# Nanobody design against a MerR family regulator

The target is a MerR family transcriptional regulator from Aneurinibacillus aneurinilyticus.

Target sequence: MHTYTAKQITDILQSEGQNINLRTVRYCTQIGILPPLELVGNKRVYTDHHLYYIRAVLTLAKTGESLASIQEKLQSLSLEAIKKISEQMPLYHSERVLENQTHKISED

Starting nanobody, numbered sequentially along the chain: QVQLQESGGGLVQPGGSLRLSCAASGDILRKSIQGWYRQSPGKQRELVATISGSGNTNHVYSVKGRFTISRENAKNAWYLQMNSLKPEDTGVYYCHAQATLSTESWGQGTQVTVSS

Co-folded model of the target and the binder:
Amino acid sequence: MHTYTAKQITDILQSEGQNINLRTVRYCTQIGILPPLELVGNKRVYTDHHLYYIRAVLTLAKTGESLASIQEKLQSLSLEAIKKISEQMPLYHSERVLENQTHKISED
Amino acid sequence: QVQLQESGGGLVQPGGSLRLSCAASGDILRKSIQGWYRQSPGKQRELVATISGSGNTNHVYSVKGRFTISRENAKNAWYLQMNSLKPEDTGVYYCHAQATLSTESWGQGTQVTVSS
């Protein structure tokens, strides 16, 4: 399981084509819509579970759903249900195609 | 479209208390996460506390145990009770409502000054 800073989380989501900034990632953390940050040494860090939660928030937000409603839904769901919602987040095909082209060229 | 108005600011001595109120012009309490921010002179606006749609509260470290956010749904209002005030709490306090990830409303601010 990888650990991340807030900036690294933001960069990952932006590379996946999401219109999100560092302020929004930090806001989601501060309001408690994400699980508590994990303590590694003396630093609070994000994990892959936090990434699943933020992706789930972004997925549910696509319909214009209120942040209050999204927060209530996530509080009632298991981690597995959150992962399933997180997997529905659309990724830009051009970025995924470029990555796949690079891997195919390298393998060939 | 929703308007927010703060009240309850003022001048208070260190160790004193103030209670800020935020009144909303529309029914937003169930549709948003409410909060309070503050801005000290020469600093960026910072979050102080939030209250979720279900009533769960979060407070930043510097105010835990001293400040309490609360909400009164019947009055379409939320509050910040500020106890044990310190000079570093001086600033303009803003109420805030985040309806969606991209939609928010702000009050105009109320001055809180803590000085002897």

Every structure and change in binding that we discuss is computed rather than measured.

## S32R+I33L

We begin in CDR1 with S32R+I33L, which comes out far behind the starting design, our first reference, in the prediction. In that reference, Ser32 grazes the target's Ala68, while Ile33 rests against its Ile31 and Leu67. The new design has no reliable pose, so we cannot tell whether the bulky arginine or the reshaped hydrophobic side chain is responsible.

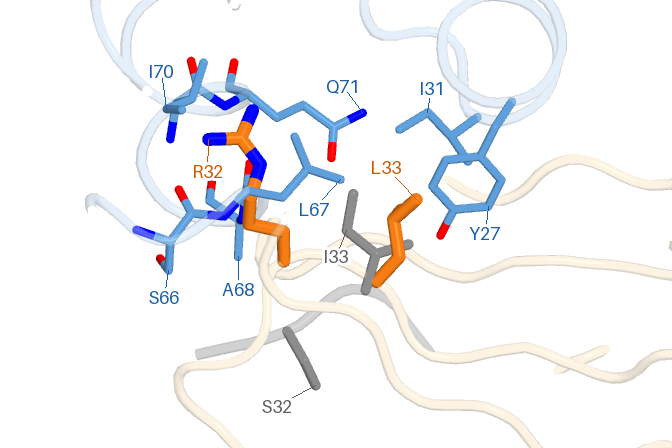
S32R+I33L laid onto the reference pose near Ile31, Leu67 and Ala68, with old side chains gray, new ones orange and target residues blue. Each close-up shows one of several predicted models, with close polar atoms joined by dashes; a bond that most other predictions lack is treated as absent in the text.

## A99L+E104Y

A99L+E104Y, in CDR3, is predicted to impair binding. Leu99 keeps alanine's backbone hydrogen bond to the target's Leu67, but Tyr104 merely lies against the target's Arg23, where glutamate made a salt bridge. Elsewhere, Ile33 trades target Ile31 for Gln71, and Leu101 leaves target Ala61. The lost charge pairing is a plausible cost, though the leucine may contribute.

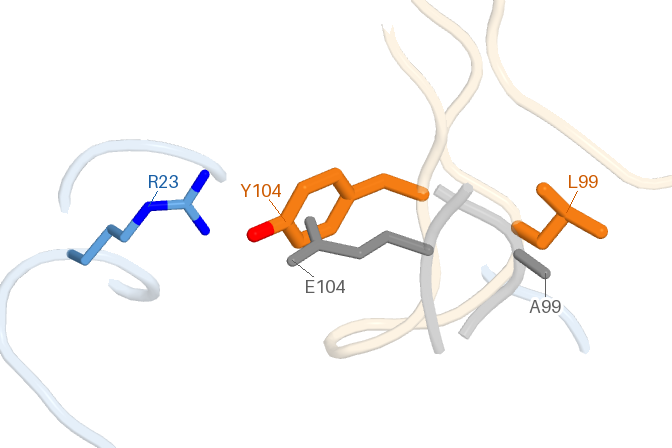
A99L+E104Y shown with the target's Arg23.

## L101I+E104Q

With L101I+E104Q, also in CDR3, the modelled interaction gets weaker. Leu101 sits among the target's hydrophobic Val57, Ala61 and Leu67, whereas isoleucine meets Thr24 and Ala61. Gln104, similar to glutamate in size but uncharged, finds no lasting partner. Both disfavored designs with a neutral residue here lack the Arg23 salt bridge, which suggests that the charge matters.

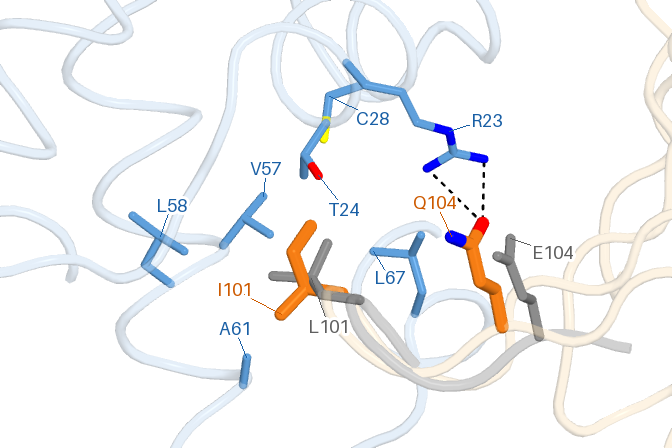
L101I+E104Q with target residues including Arg23, Thr24, Val57, Ala61 and Leu67.

## N58T

N58T, in CDR2, is favored by the calculation and becomes the reference. Asn58 hydrogen-bonds to the backbone of the target's Ile31. Threonine bonds to the backbone of neighboring Gln30 instead and also packs against Ile31. Having both a hydroxyl and a methyl group probably suits this spot, where exposed backbone lies beside a hydrophobic side chain.

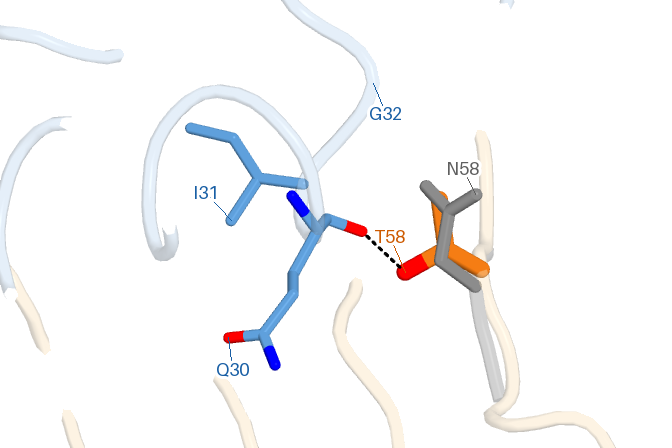
N58T beside the target's Gln30, Ile31 and Gly32.

## G53P+T103R

G53P+T103R leaves predicted binding about the same, so the reference stays. In CDR2, Gly53 only brushes the target's Ala68 and Glu72, while proline's ring settles onto Ala68. In CDR3, neither threonine nor arginine at 103 engages the target consistently. The added packing brings no net gain in this pairing.

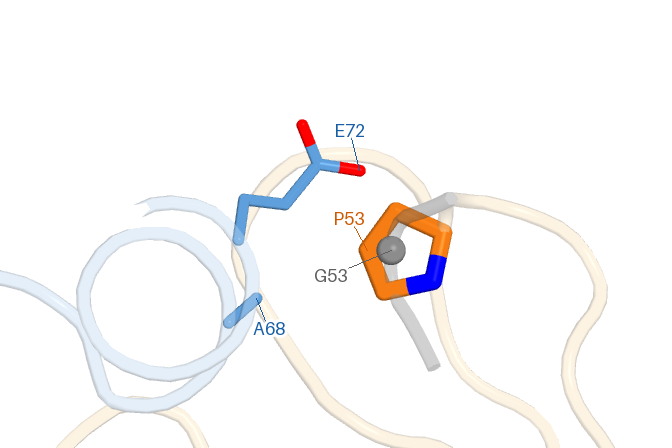
G53P near the target's Ala68 and Glu72.

## N56R

For N56R, in CDR2, the calculation shows essentially no change. Asn56 hardly reaches the target's Gln75, while the longer arginine lies along it and forms a hydrogen bond. Perhaps that bond gains little over hydrogen bonding to water. We keep the reference.

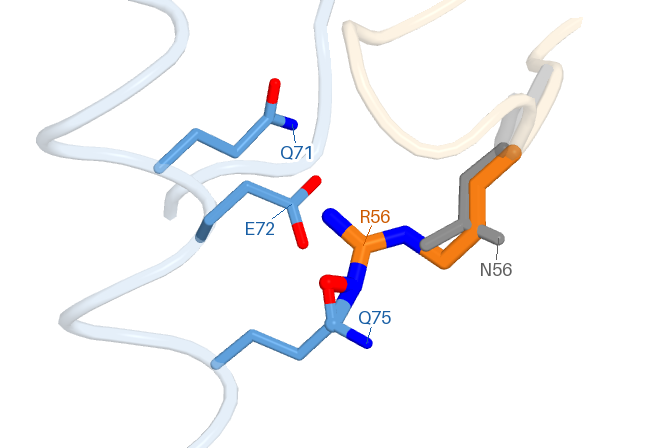
N56R with the target's Gln71, Glu72 and Gln75.

## T50A

T50A, again in CDR2, comes out level in the prediction and is not kept. Thr50 packs against the target's Ile31, which the smaller alanine scarcely reaches. The binder's Thr58 also loses its hold on Gln30 and Ile31. These losses do not explain the unchanged result.

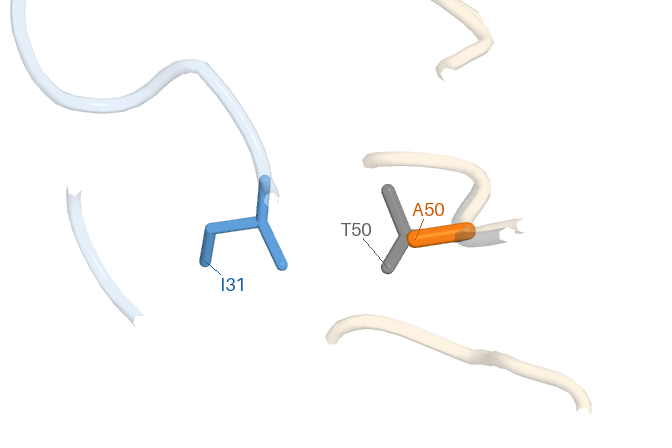
T50A next to the target's Ile31.

## T50E+T100A

The calculation strongly disfavors T50E+T100A. In the reference, Thr50 lies on the target's Ile31, and Thr100 in CDR3 skims its Glu65 and Leu67. No dependable pose emerges for the pair. Pressing a carboxylate against hydrophobic Ile31 could be costly, but we cannot separate that from trimming Thr100.

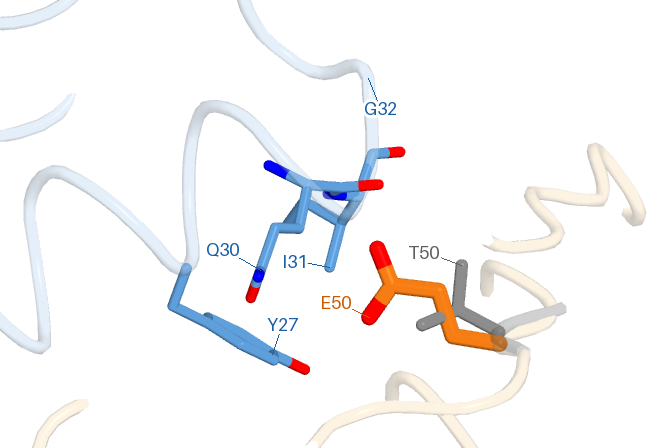
T50E laid onto the reference pose near the target's Tyr27, Gln30 and Ile31.

## G53P+L101I

G53P+L101I comes out ahead in the prediction and gives us a new reference. Pro53 again rests on the target's Ala68, and Ile101 exchanges leucine's contacts with target Val57, Ala61 and Leu67 for Thr24. Meanwhile Ile33 leaves target Ile31, and Thr58 loses its hydrogen bond to Gln30.

The contacts alone do not account for the gain, although proline may help by stiffening CDR2. Both substitutions have appeared with other partners without a predicted benefit, so the credit belongs to the pair.

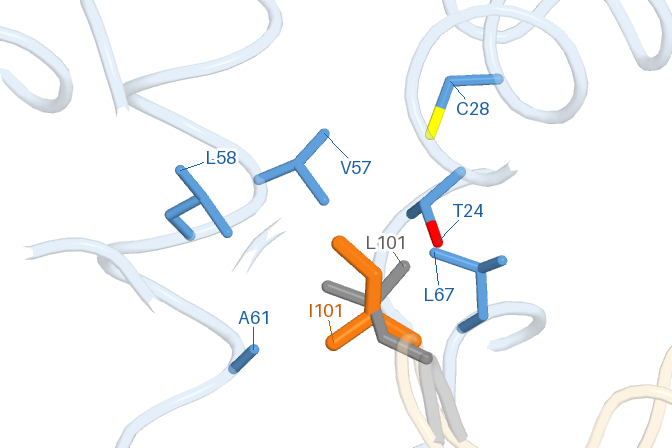
L101I among target residues including Thr24, Val57, Ala61 and Leu67.

## I33Y+N56L

I33Y+N56L is predicted to impair binding severely. Ile33 now sits on the target's Leu67 and Ala68; tyrosine contacts Ile31 and Leu67 and hydrogen-bonds to Gln71. Leu56 gives up asparagine's faint contact with target Gln75, and Thr58 comes off target Ile31. The large ring may displace neighboring CDR2, or leucine may suit its polar surroundings poorly. Either way, a new hydrogen bond does not ensure a better prediction.

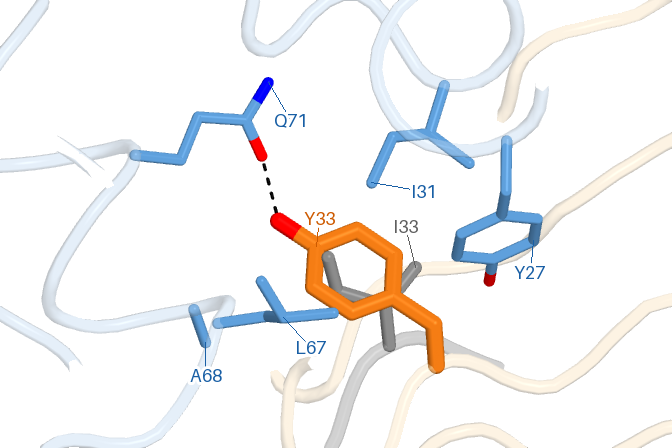
I33Y with target residues including Ile31, Leu67, Ala68 and Gln71.

## S32W+T100W

With S32W+T100W, the modelled interaction gets much weaker. Ser32 in CDR1 lightly touches the target's Ala68, and Thr100 in CDR3 skirts the target from loop residue Gly64 through Leu67. The design yields no trustworthy pose, possibly because at least one site lacks room for tryptophan.

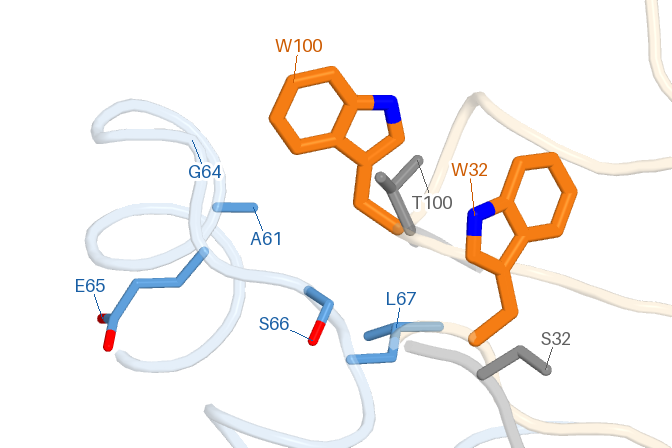
S32W+T100W with the target's Ala61 and Gly64 through Leu67.

## S54V+N56R

S54V+N56R, in CDR2, is predicted to improve binding, and we carry both substitutions forward. Ser54 only grazes the target's Glu72, whereas valine packs against it. Arg56 replaces asparagine's marginal contact with target Gln75 by a salt bridge to that same Glu72.

Recall that N56R alone, on an earlier reference, reached Gln75 and made no predicted difference. Valine, or the intervening substitutions, may help position the arginine for charge pairing.

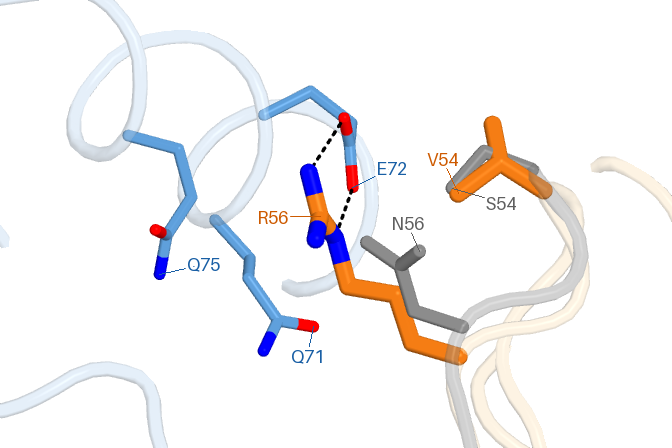
S54V+N56R beside the target's Gln71, Glu72 and Gln75.

## P53K+E104R

P53K+E104R falls far behind in the prediction. It removes the CDR2 proline that rests on the target's Ala68 and reverses the CDR3 charge that pairs with its Arg23. Repulsion between the arginines would fit our other results at 104, but the pose is too uncertain to show this, and lysine may share the blame.

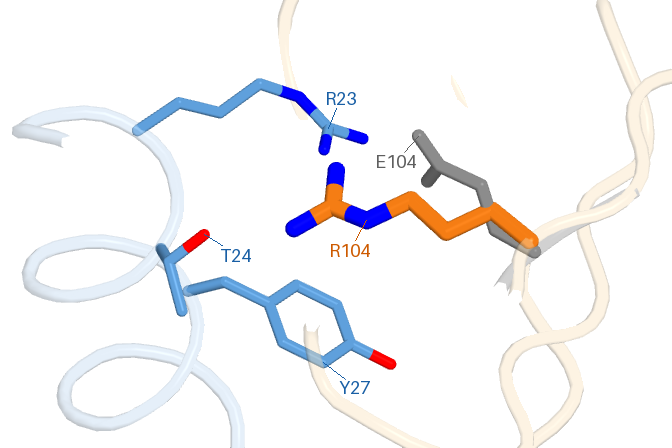
E104R laid onto the reference pose near the target's Arg23, Thr24 and Tyr27.

## I33E+I101Y

I33E+I101Y is heavily disfavored by the calculation. In the reference, Ile33 covers the target's Leu67 and Ala68, and Ile101 meets its Thr24. The new design cannot be placed with confidence. A charge on that hydrophobic patch, or an oversized ring in CDR3, could each be disruptive.

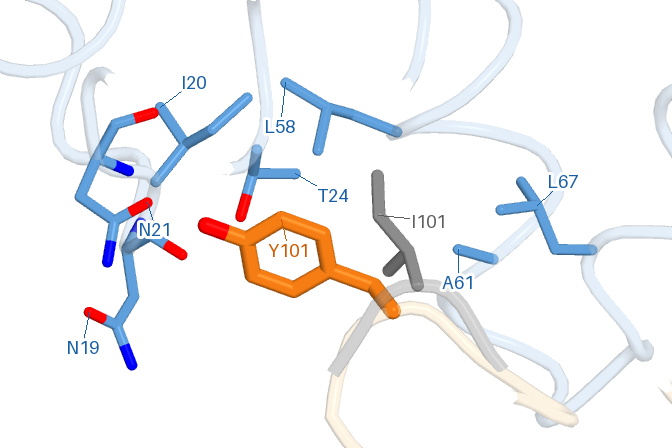
I101Y laid onto the reference pose near the target's Thr24, Leu58, Ala61 and Leu67.

## S32A+R56S

For S32A+R56S, the modelled interaction becomes far weaker. Ala32 brushes the target's Ala68 just as serine does. Ser56, short and neutral, loses the salt bridge to target Glu72, and Val54 loses its packing there too. Losing the hold on Glu72 is the likelier cause, although the alanine is not tested separately.

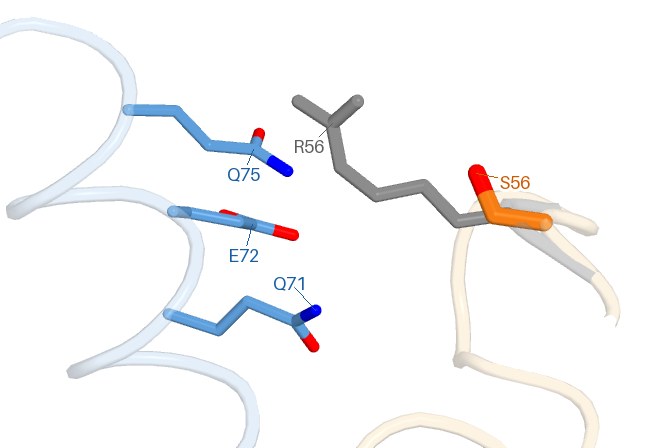
R56S with the target's Gln71, Glu72 and Gln75.

## T58Q+T100D

T58Q+T100D comes out far behind in the prediction, so the reference stands. Thr58 in CDR2 packs on the target's Ile31, while Thr100 in CDR3 lies loosely along its Gly64 through Leu67. With no credible new pose, we can only suggest that glutamine fits Ile31 poorly or that aspartate is repelled by target Glu65.

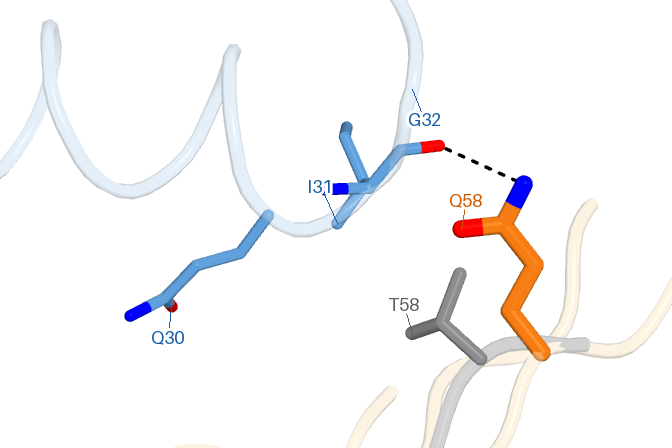
T58Q shown with the target's Gln30, Ile31 and Gly32.

## The resulting design

The best design carries G53P+S54V+N56R+N58T+L101I. It is predicted to bind far better than the starting nanobody, with a confidently modelled interface.

Final sequence: QVQLQESGGGLVQPGGSLRLSCAASGDILRKSIQGWYRQSPGKQRELVATISPVGRTTHVYSVKGRFTISRENAKNAWYLQMNSLKPEDTGVYYCHAQATISTESWGQGTQVTVSS

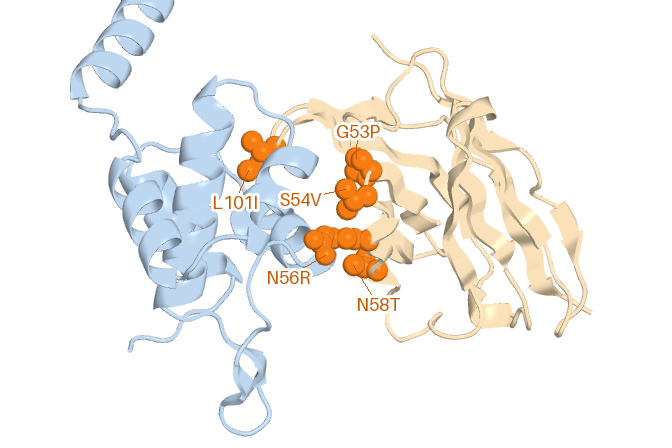
The final complex, with the target pale blue, the binder pale orange and side chains that differ from the start as orange spheres.

## What this target wants from a binder

The predictions favor complementary charges on the target's helices: an acidic side chain at binder position 104 for Arg23, and arginine at 56 where it can reach Glu72.

They also favor compact packing groups. The binder's Ile33 covers Leu67 and Ala68, Pro53 rests on Ala68, Val54 on Glu72, Thr58 on Ile31 and Ile101 on Thr24. Other contacts persist from the start: framework Leu47 on the target's Gln30, His96 and Gln98 on its Tyr27, and the backbone hydrogen bond from Ala99 to its Leu67.

The calculations argue against removing either salt bridge, placing acidic residues against Ile31 or Leu67, and introducing bulky side chains at binder positions 32, 33, 100 and 101. These warnings all come from paired substitutions, so they are firmer for the combinations than for any single residue.